Client: The target is acylphosphatase from Guillardia theta.
Target sequence: MSKATAAGSHNNISSFSFEVFGKVQGVFFRKYTQKKALELHLTGWVANTERGTVVGEAEGSPSKLRIMEEWLRTTGSPKSKIEKLEVKDRKQLNEHQHKSFDVRH
Starting binder, a minibinder: SLEATLRELVKIAVKRLPKDMIEFVIEALSEPVDEEDFLNFIRNNVGPEVAERFKEALRGASKDEFDEAMKSTRRFFIELR

The predicted pose of the binder on its target:
Amino acid sequence: MSKATAAGSHNNISSFSFEVFGKVQGVFFRKYTQKKALELHLTGWVANTERGTVVGEAEGSPSKLRIMEEWLRTTGSPKSKIEKLEVKDRKQLNEHQHKSFDVRH
Amino acid sequence: SLEATLRELVKIAVKRLPKDMIEFVIEALSEPVDEEDFLNFIRNNVGPEVAERFKEALRGASKDEFDEAMKSTRRFFIELR
């Protein structure tokens, strides 16, 4: 398995998209997701869906993304109940695509 | 008045929420919150009709007015828990 070697502004930037299922709306999930992402120096966004899930995208260092993924799988906001996390579109990037981590409506 | 309406709606919410959810919302409201998140909390945990009454009471509020209303709302949750 090769290591990424890059000529660019930010080597070893990764990203993924996610969807969180469970009791995740009505428990301030997006607020706590943003707080966690900012704590980990991740960028991206998070939004509610009309089917009652929470979706988003996170980008940053692979090690911080692993922490974020585990938080999304096991923890979430204090009163959330996470039934399932789906992660997709895992990729490496040459540079950040987002400048902040935003709550989207 | 807005304050009186908010207090009455919180009184209804306190009667319908488990104690741990009352403590949770008190903590969540200790910082500014997004209106959609607050209304979703009420809708999902108290009732959609109560959420609509909150929404109507806050219709047209600026961000600053909404933030002040949430401080009042938090105060009423604390008072009435």
């Amino acid at each position: 398995m090769s290591k990424a070697t890059a000529a660019g502004s930010h080597n070893n930037i990764s990203s993924f998209s996610f969807e969180v299922f469970g009791k995740v709306q009505g428990v301030f999930f997006r607020k706590y997701t943003q707080k966690k992402a900012l704590e980990l120096h991740l960028t991206g966004w998070v939004a509610n869906t009309e089917r009652g899930t929470v979706v988003g995208e996170a980008e940053g260092s692979p090690s911080k993304l692993r922490i974020m993924e585990e938080w999304l799988r096991t923890t979430g906001s204090p009163k959330s109940k996470i039934e399932k996390l789906e992660v997709k579109d895992r990729k490496q990037l040459n540079e950040h695509q987002h400048k902040s981590f935003d709550v989207r409506h | 008045s807005l304050e009186a309406t908010l207090r009455e709606l919180v009184k209804i919410a306190v009667k319908r929420l488990p104690k741990d959810m009352i403590e949770f919302v008190i903590e969540a409201l200790s910082e500014p919150v997004d209106e959609e998140d607050f209304l979703n909390f009420i809708r999902n945990n108290v009732g959609p009709e109560v959420a609509e009454r909150f929404k109507e009471a806050l219709r047209g509020a600026s961000k600053d007015e909404f933030d002040e209303a949430m401080k009042s709302t938090r105060r009423f949750f604390i008072e009435l828990r």
Everything discussed here, structures and outcomes alike, comes from a structure prediction model; nobody has measured binding. What does E36→R do, reversing the charge of a residue on the binder's helix 3?

Consultant: Predicted affinity stays about level, so the parent sequence is unchanged. The binder's E36 forms a salt bridge with the target's R30 and a hydrogen bond to the target's H105. R36 gives up both and rests against H105 instead. That new contact may offset the lost charge pairing, since arginine cannot pair favorably with another arginine.

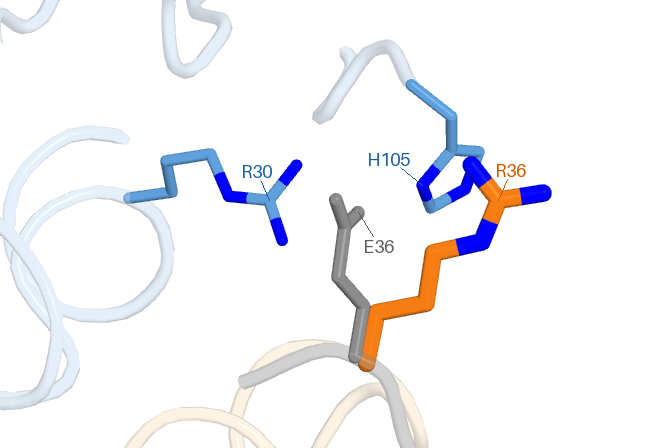
E36→R on the binder, with the old side chain in gray, the new one in orange and the target's R30 and H105 in blue. Here and below, any dashes link polar atoms that lie close in one sampled model; the description keeps to bonds found in a majority of the models.

Client: And V33→F, which puts an aromatic ring in the loop between helices 2 and 3?

Consultant: The calculation disfavors it, and V33 stays. Both side chains sit against the target's F28 and K31, so the substitution adds bulk without reaching a new target residue. Meanwhile, the binder's D34 and E36 lose their salt bridges with R30, and E36 exchanges its hydrogen bond to H105 for simple contact. The larger ring probably disturbs its charged neighbors.

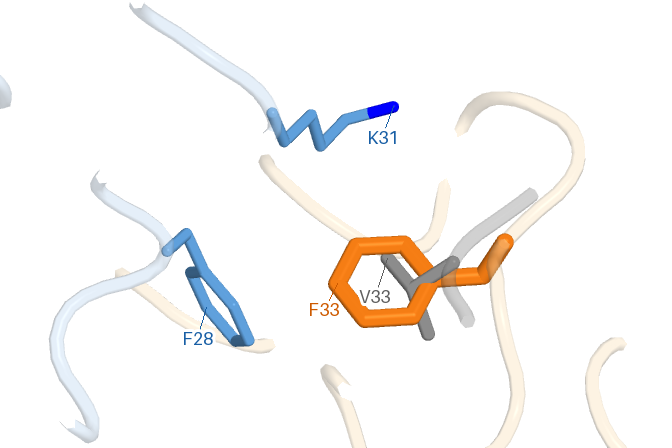
V33→F on the binder, beside the target's F28 and K31.

Client: Consider A28→G, near the end of helix 2. It removes just a methyl group.

Consultant: Computed binding goes down, so the parent sequence keeps alanine. A28 rests on the target's F28, whereas G28 only grazes F28 and K31. Elsewhere, E31 loses its salt bridge with the target's K35, V33 its contact with K31, and N44 its contact with G26. A likely factor is that glycine offers less nonpolar surface to the phenylalanine.

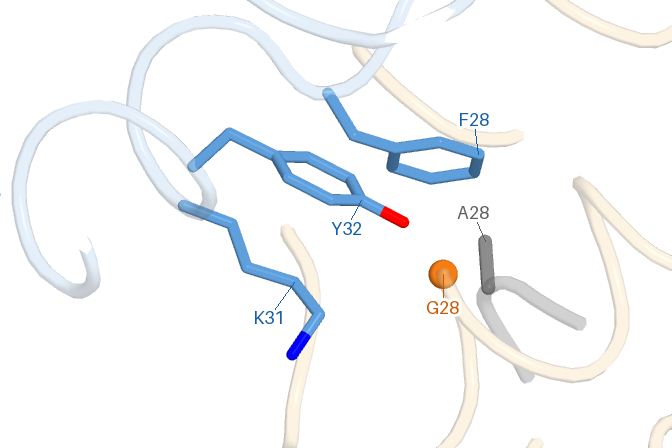
A28→G on the binder, with the target's F28, K31 and Y32.

Client: What if the same alanine gains a charge instead, as A28→D?

Consultant: This is a large predicted loss, and alanine remains. The parent's contact with F28 has no dependable replacement, because the model no longer places the binder on the target with confidence. Aspartate is charged and bulkier than alanine, which plausibly suits a spot against a phenylalanine poorly.

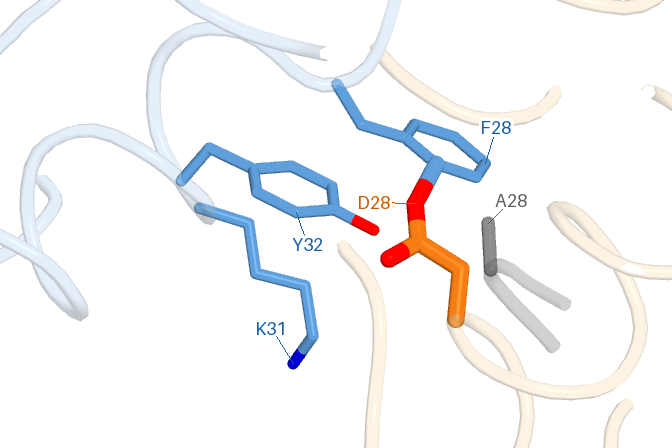
A28→D on the binder, with the target's F28, K31 and Y32.

Client: Next is F24→W, in the middle of helix 2: one aromatic for a larger one.

Consultant: It is disfavored by the calculation, and F24 is retained. F24 touches the target's V27, F28, Y32, P78 and K79. W24 keeps four of these but loses Y32, and the binder's D20 no longer rests against K79. The bigger ring system may simply fit less well here.

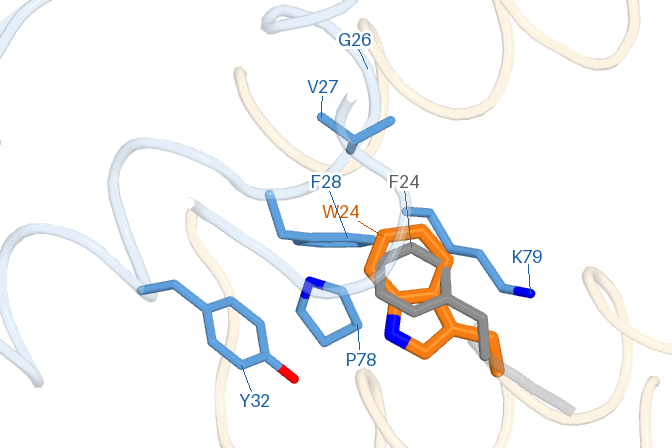
F24→W on the binder, with the target's G26, V27, F28, Y32, P78 and K79.

Client: What about A4→P, close to the start of helix 1?

Consultant: Here there is a predicted gain, and P4 joins the parent sequence. Neither alanine nor proline makes a steady contact with the target, so the interface contacts don't explain the result. Proline does restrict the backbone, so an effect on the binder's own shape is possible, but that is conjecture.

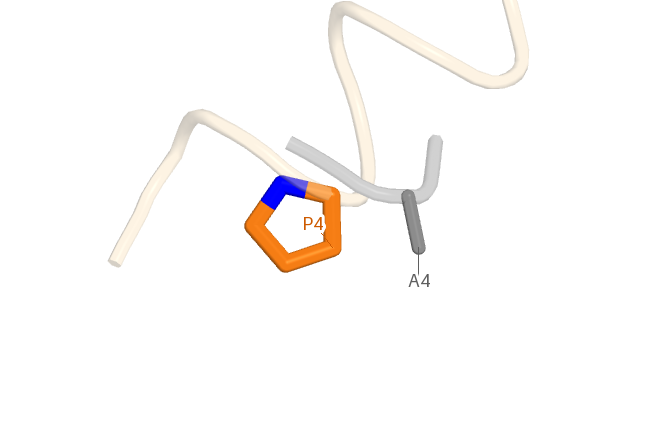
A4→P on the binder, with no target residue close enough to be drawn.

Client: With P4 in place, how does E36→R fare?

Consultant: Predicted affinity falls this time, and the parent sequence keeps glutamate. In this background E36 holds a salt bridge with the target's R30; R36 loses it and leans on H105. Trading an attractive charge pair for two like charges is a reasonable explanation. Still, the same substitution was neutral in the starting sequence, so its cost seems to depend on context.

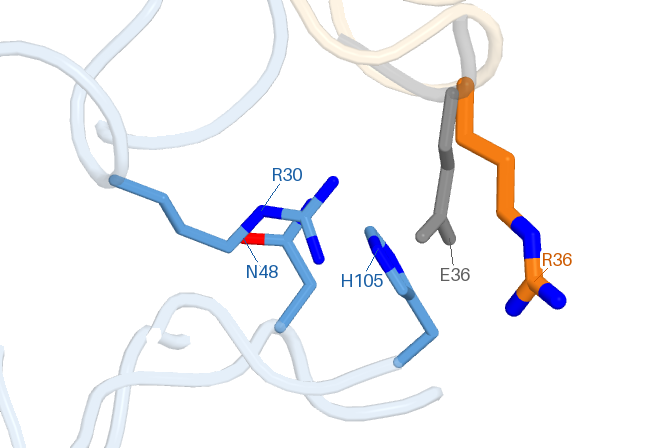
E36→R on the binder carrying P4, with the target's R30, N48 and H105.

Client: Then F41→R, on helix 3, where a long positive side chain replaces an aromatic one?

Consultant: Computed binding drops sharply, and F41 stays. The parent's phenylalanine lies against the target's G26 and F28. With R41, the model finds no placement it trusts, so no replacement contacts can be described. Losing a nonpolar aromatic surface and introducing a charge probably both matter.

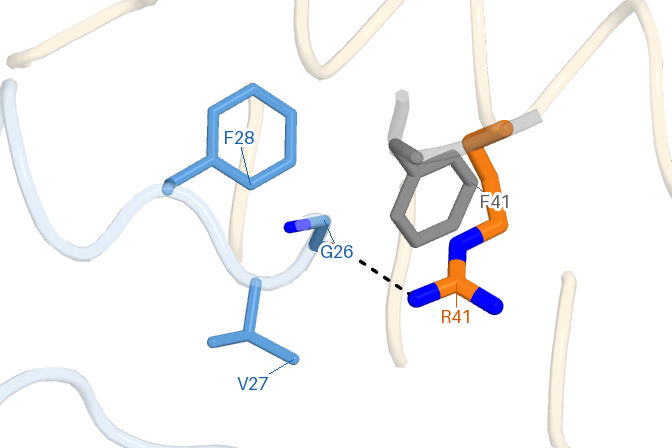
F41→R on the binder, with the target's G26, V27 and F28.

Client: F38→Q is on helix 3 too. Does making that position polar matter?

Consultant: Yes, there is a predicted loss, and F38 is kept. Its direct contact hardly changes: both side chains only brush the target's F28. The visible differences lie on helix 2, where D20 no longer touches K79 and V25 no longer touches F28. Perhaps the nonpolar ring helps hold the binder's own helices in place, a role glutamine would fill less well.

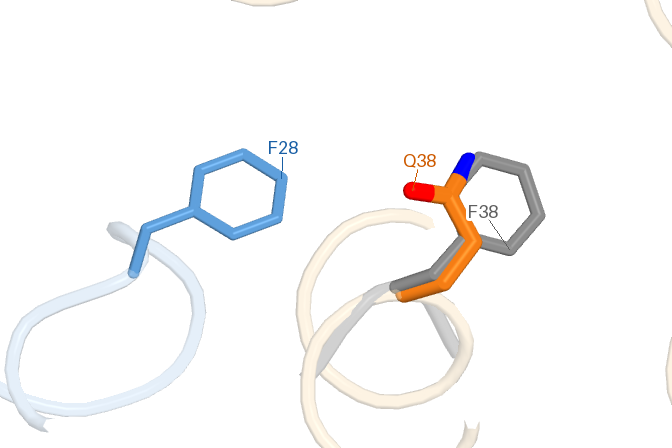
F38→Q on the binder, with the target's F28.

Client: How about N44→Q, further along helix 3, which lengthens the side chain but keeps its amide?

Consultant: The calculation shows no clear preference, so N44 remains. N44 sits against the target's G26, while Q44 makes only light contact with Q25 and G26. The two share the same polar chemistry, which may be why the longer side chain is tolerated.

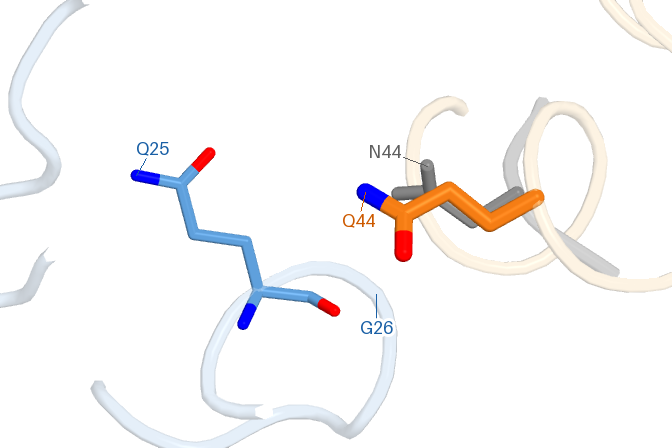
N44→Q on the binder, with the target's Q25 and G26.

Client: And P32→H, in the loop after helix 2?

Consultant: Predicted affinity is essentially unmoved, and the parent sequence keeps proline. P32 lightly touches the target's K31; in the variant, the backbone of H32 hydrogen-bonds to K31. That bond comes from the backbone rather than the histidine ring, and it brings no predicted benefit here.

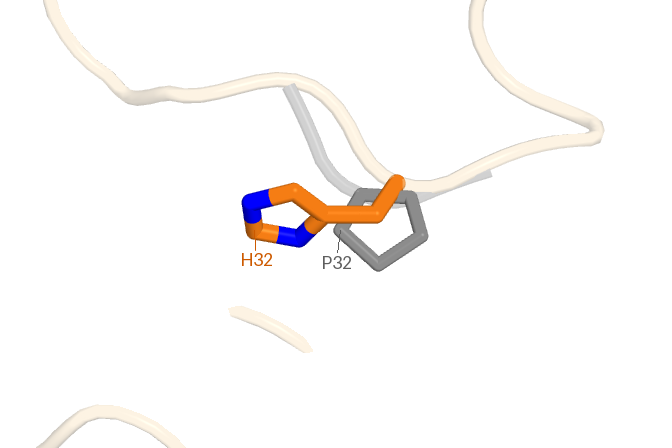
P32→H on the binder, with no target residue close enough to be drawn.

Client: Back on helix 2, what does F24→V do, shrinking the side chain?

Consultant: It comes out about even, so F24 is not replaced. In the current parent, F24 meets the target's V27, F28, P78 and K79; V24 keeps only F28 and K79. V33 also loses its contact with F28, and D34 its salt bridge with R30. So many lost contacts would suggest a penalty, and the contacts don't explain why none is predicted. Valine does at least remain nonpolar.

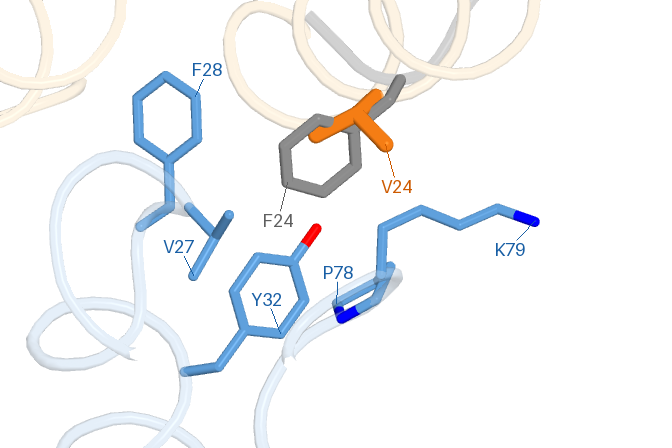
F24→V on the binder, with the target's V27, F28, Y32, P78 and K79.

Client: What happens with E31→G, which strips a charged side chain from the loop?

Consultant: Computed binding goes up, and G31 joins P4 in the parent sequence. E31 has salt bridges with the target's K31 and K35, and G31 merely skims K31. The backbone of the neighboring P32 now hydrogen-bonds to K31. Glycine's flexibility might help the loop settle, but a similar backbone bond brought no gain with P32→H, so the cause remains uncertain.

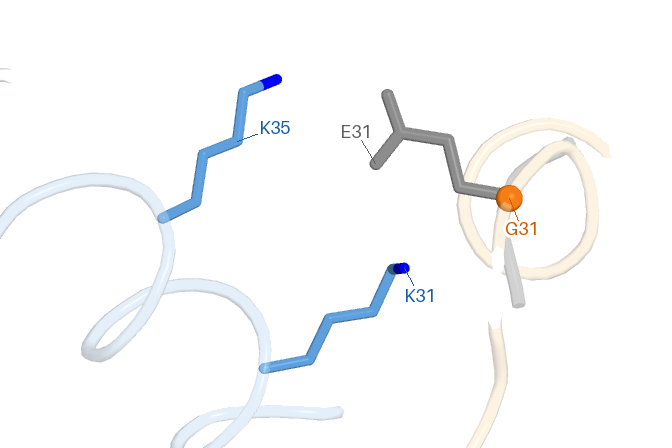
E31→G on the binder, with the target's K31 and K35.

Client: Take K55→Y, on helix 4.

Consultant: No meaningful change is predicted, and lysine stays. Neither residue has a steady contact with the target. Elsewhere, the backbones of A28 and S30 gain hydrogen bonds to the target's K31, while N44 loses its contact with G26. These shifts may roughly cancel, as expected for a position away from the interface.

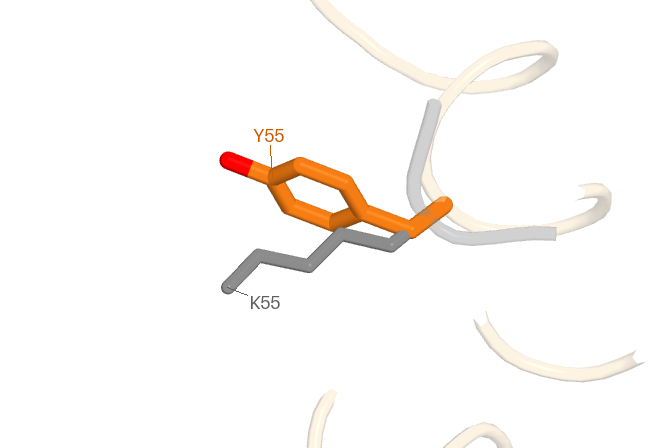
K55→Y on the binder, with no target residue close enough to be drawn.

Client: Does V25→I, one extra carbon on helix 2, make a difference?

Consultant: It does: the calculation disfavors it, and valine is retained. Both V25 and I25 rest on the target's F28, so the added carbon gains no new partner. On helix 3, N44 loses its contact with G26. The slightly larger side chain may crowd a close fit.

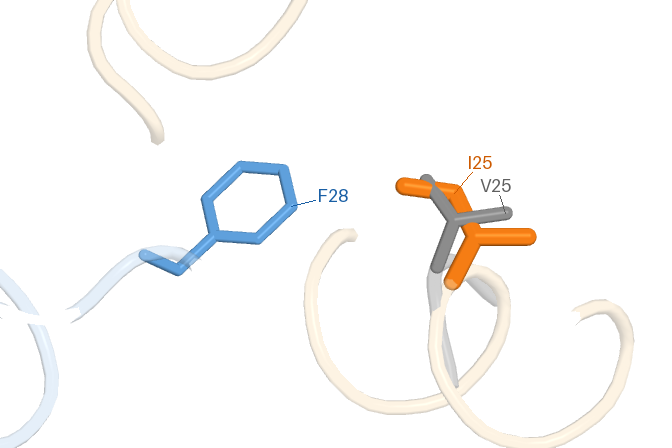
V25→I on the binder, with the target's F28.

Client: What about E36→Y, exchanging the charge on helix 3 for an aromatic ring?

Consultant: The prediction is a near tie, and E36 stays in the parent sequence. E36 pairs with the target's R30 and rests on H105; Y36 gives up the salt bridge and lies against R30. The backbones of A28 and S30 also gain hydrogen bonds to K31. The ring's contact with arginine may partly compensate for the missing charge.

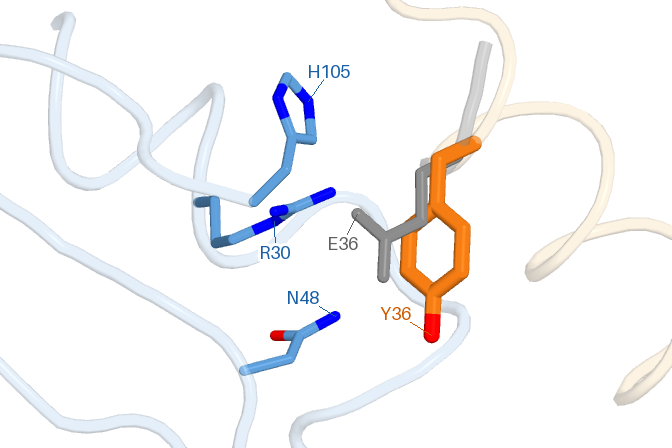
E36→Y on the binder, with the target's R30, N48 and H105.

Client: Then M21→W, near the start of helix 2?

Consultant: This variant brings a predicted gain, and W21 joins P4 and G31 in the parent sequence. M21 touches only the target's K79, while W21 covers both V27 and K79. The backbones of A28 and S30 gain hydrogen bonds to K31, and N44's side chain gains one to the backbone of Q25. Tryptophan's broad nonpolar surface plausibly helps by reaching the extra valine.

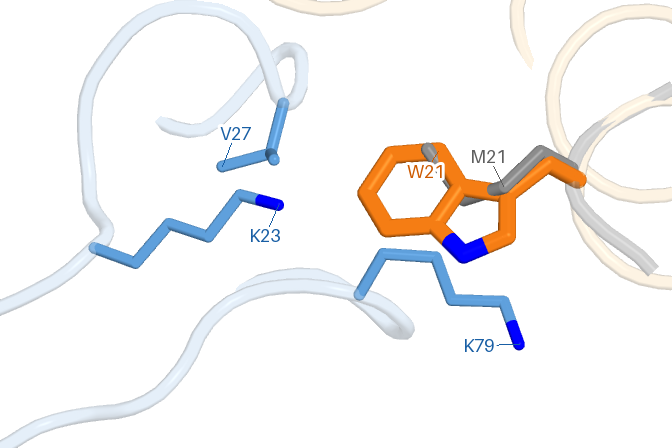
M21→W on the binder, with the target's K23, V27 and K79.

Client: With W21 present, can F41→I replace the ring with a branched aliphatic side chain?

Consultant: Predicted affinity falls steeply, so F41 is kept. I41 still meets the target's F28 but loses G26. W21 also loses V27, S30 its backbone bond to K31, and D34 its salt bridge with R30. New contacts from V33 to F28 and K31 don't make up for this. Isoleucine is nonpolar but lacks the flat ring, which appears to matter here.

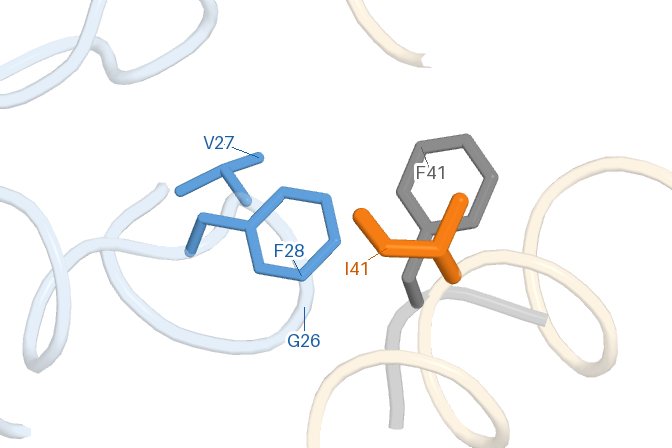
F41→I on the binder, with the target's G26, V27 and F28.

Client: And N45→W, towards the end of helix 3?

Consultant: Computed binding is about the same, and asparagine remains. Both side chains hydrogen-bond to the backbone of the target's G26, and W45 adds contact with V27. Against that, D20 loses its contact with K79 and N44 its contact with G26. The added aromatic surface may be balanced by those losses.

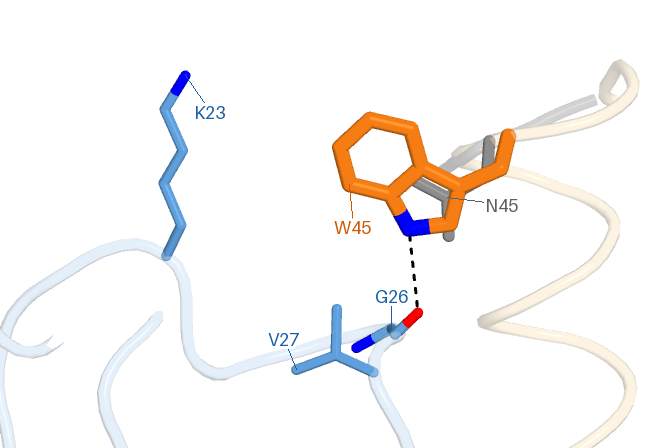
N45→W on the binder, with the target's K23, G26 and V27.

Client: Which sequence is the overall best, and how does it compare with the start?

Consultant: It is the parent sequence carrying A4→P, E31→G and M21→W, with a large predicted gain over the starting design.
Final binder: SLEPTLRELVKIAVKRLPKDWIEFVIEALSGPVDEEDFLNFIRNNVGPEVAERFKEALRGASKDEFDEAMKSTRRFFIELR

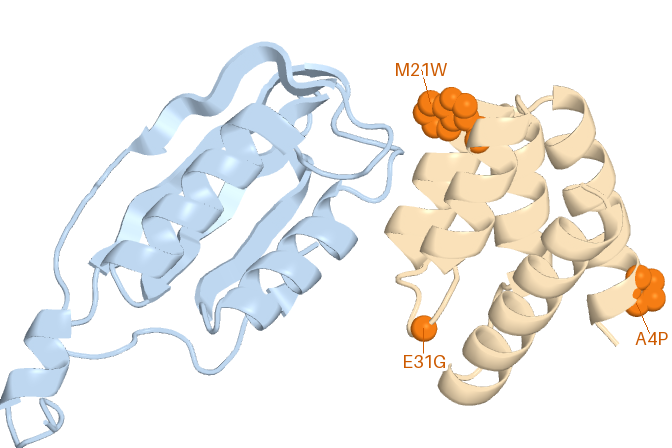
The whole final complex, with the target in pale blue, the binder in pale orange and the side chains that differ from the start as orange spheres.

Client: What does this target want from a binder?

Consultant: The predictions favor a nonpolar face built around the target's F28. F41 is its most demanding position: both arginine and isoleucine bring large predicted losses, so keep phenylalanine. Position 28 needs something small and nonpolar; alanine is preferred to glycine, and aspartate is strongly disfavored. Keep valine at 25 and 33, where the larger side chains tried are disfavored. At 24, phenylalanine and valine score alike in the calculation, while tryptophan does worse. At 21, tryptophan is favored, with contacts to V27 and K79.

Around that face, polar and charged groups meet the target's edges. D34, E36 and D37 pair with R30, and D20 pairs with K79; of these, only E36 is tested. Tyrosine is tolerated there, while arginine ranges from neutral to unfavorable depending on the background. N44 and N45 reach the backbone of Q25 and G26, though glutamine at 44 and tryptophan at 45 are also tolerated.

More charge pairs are not automatically better: glycine at 31 is favored despite losing two salt bridges. Nor is direct contact everything. Proline at 4 helps in the prediction without touching the target, and F38, which barely meets it, is still preferred to glutamine. Above all, the predictions advise against placing charge at 28 or 41, or adding bulk at 24, 25 or 33.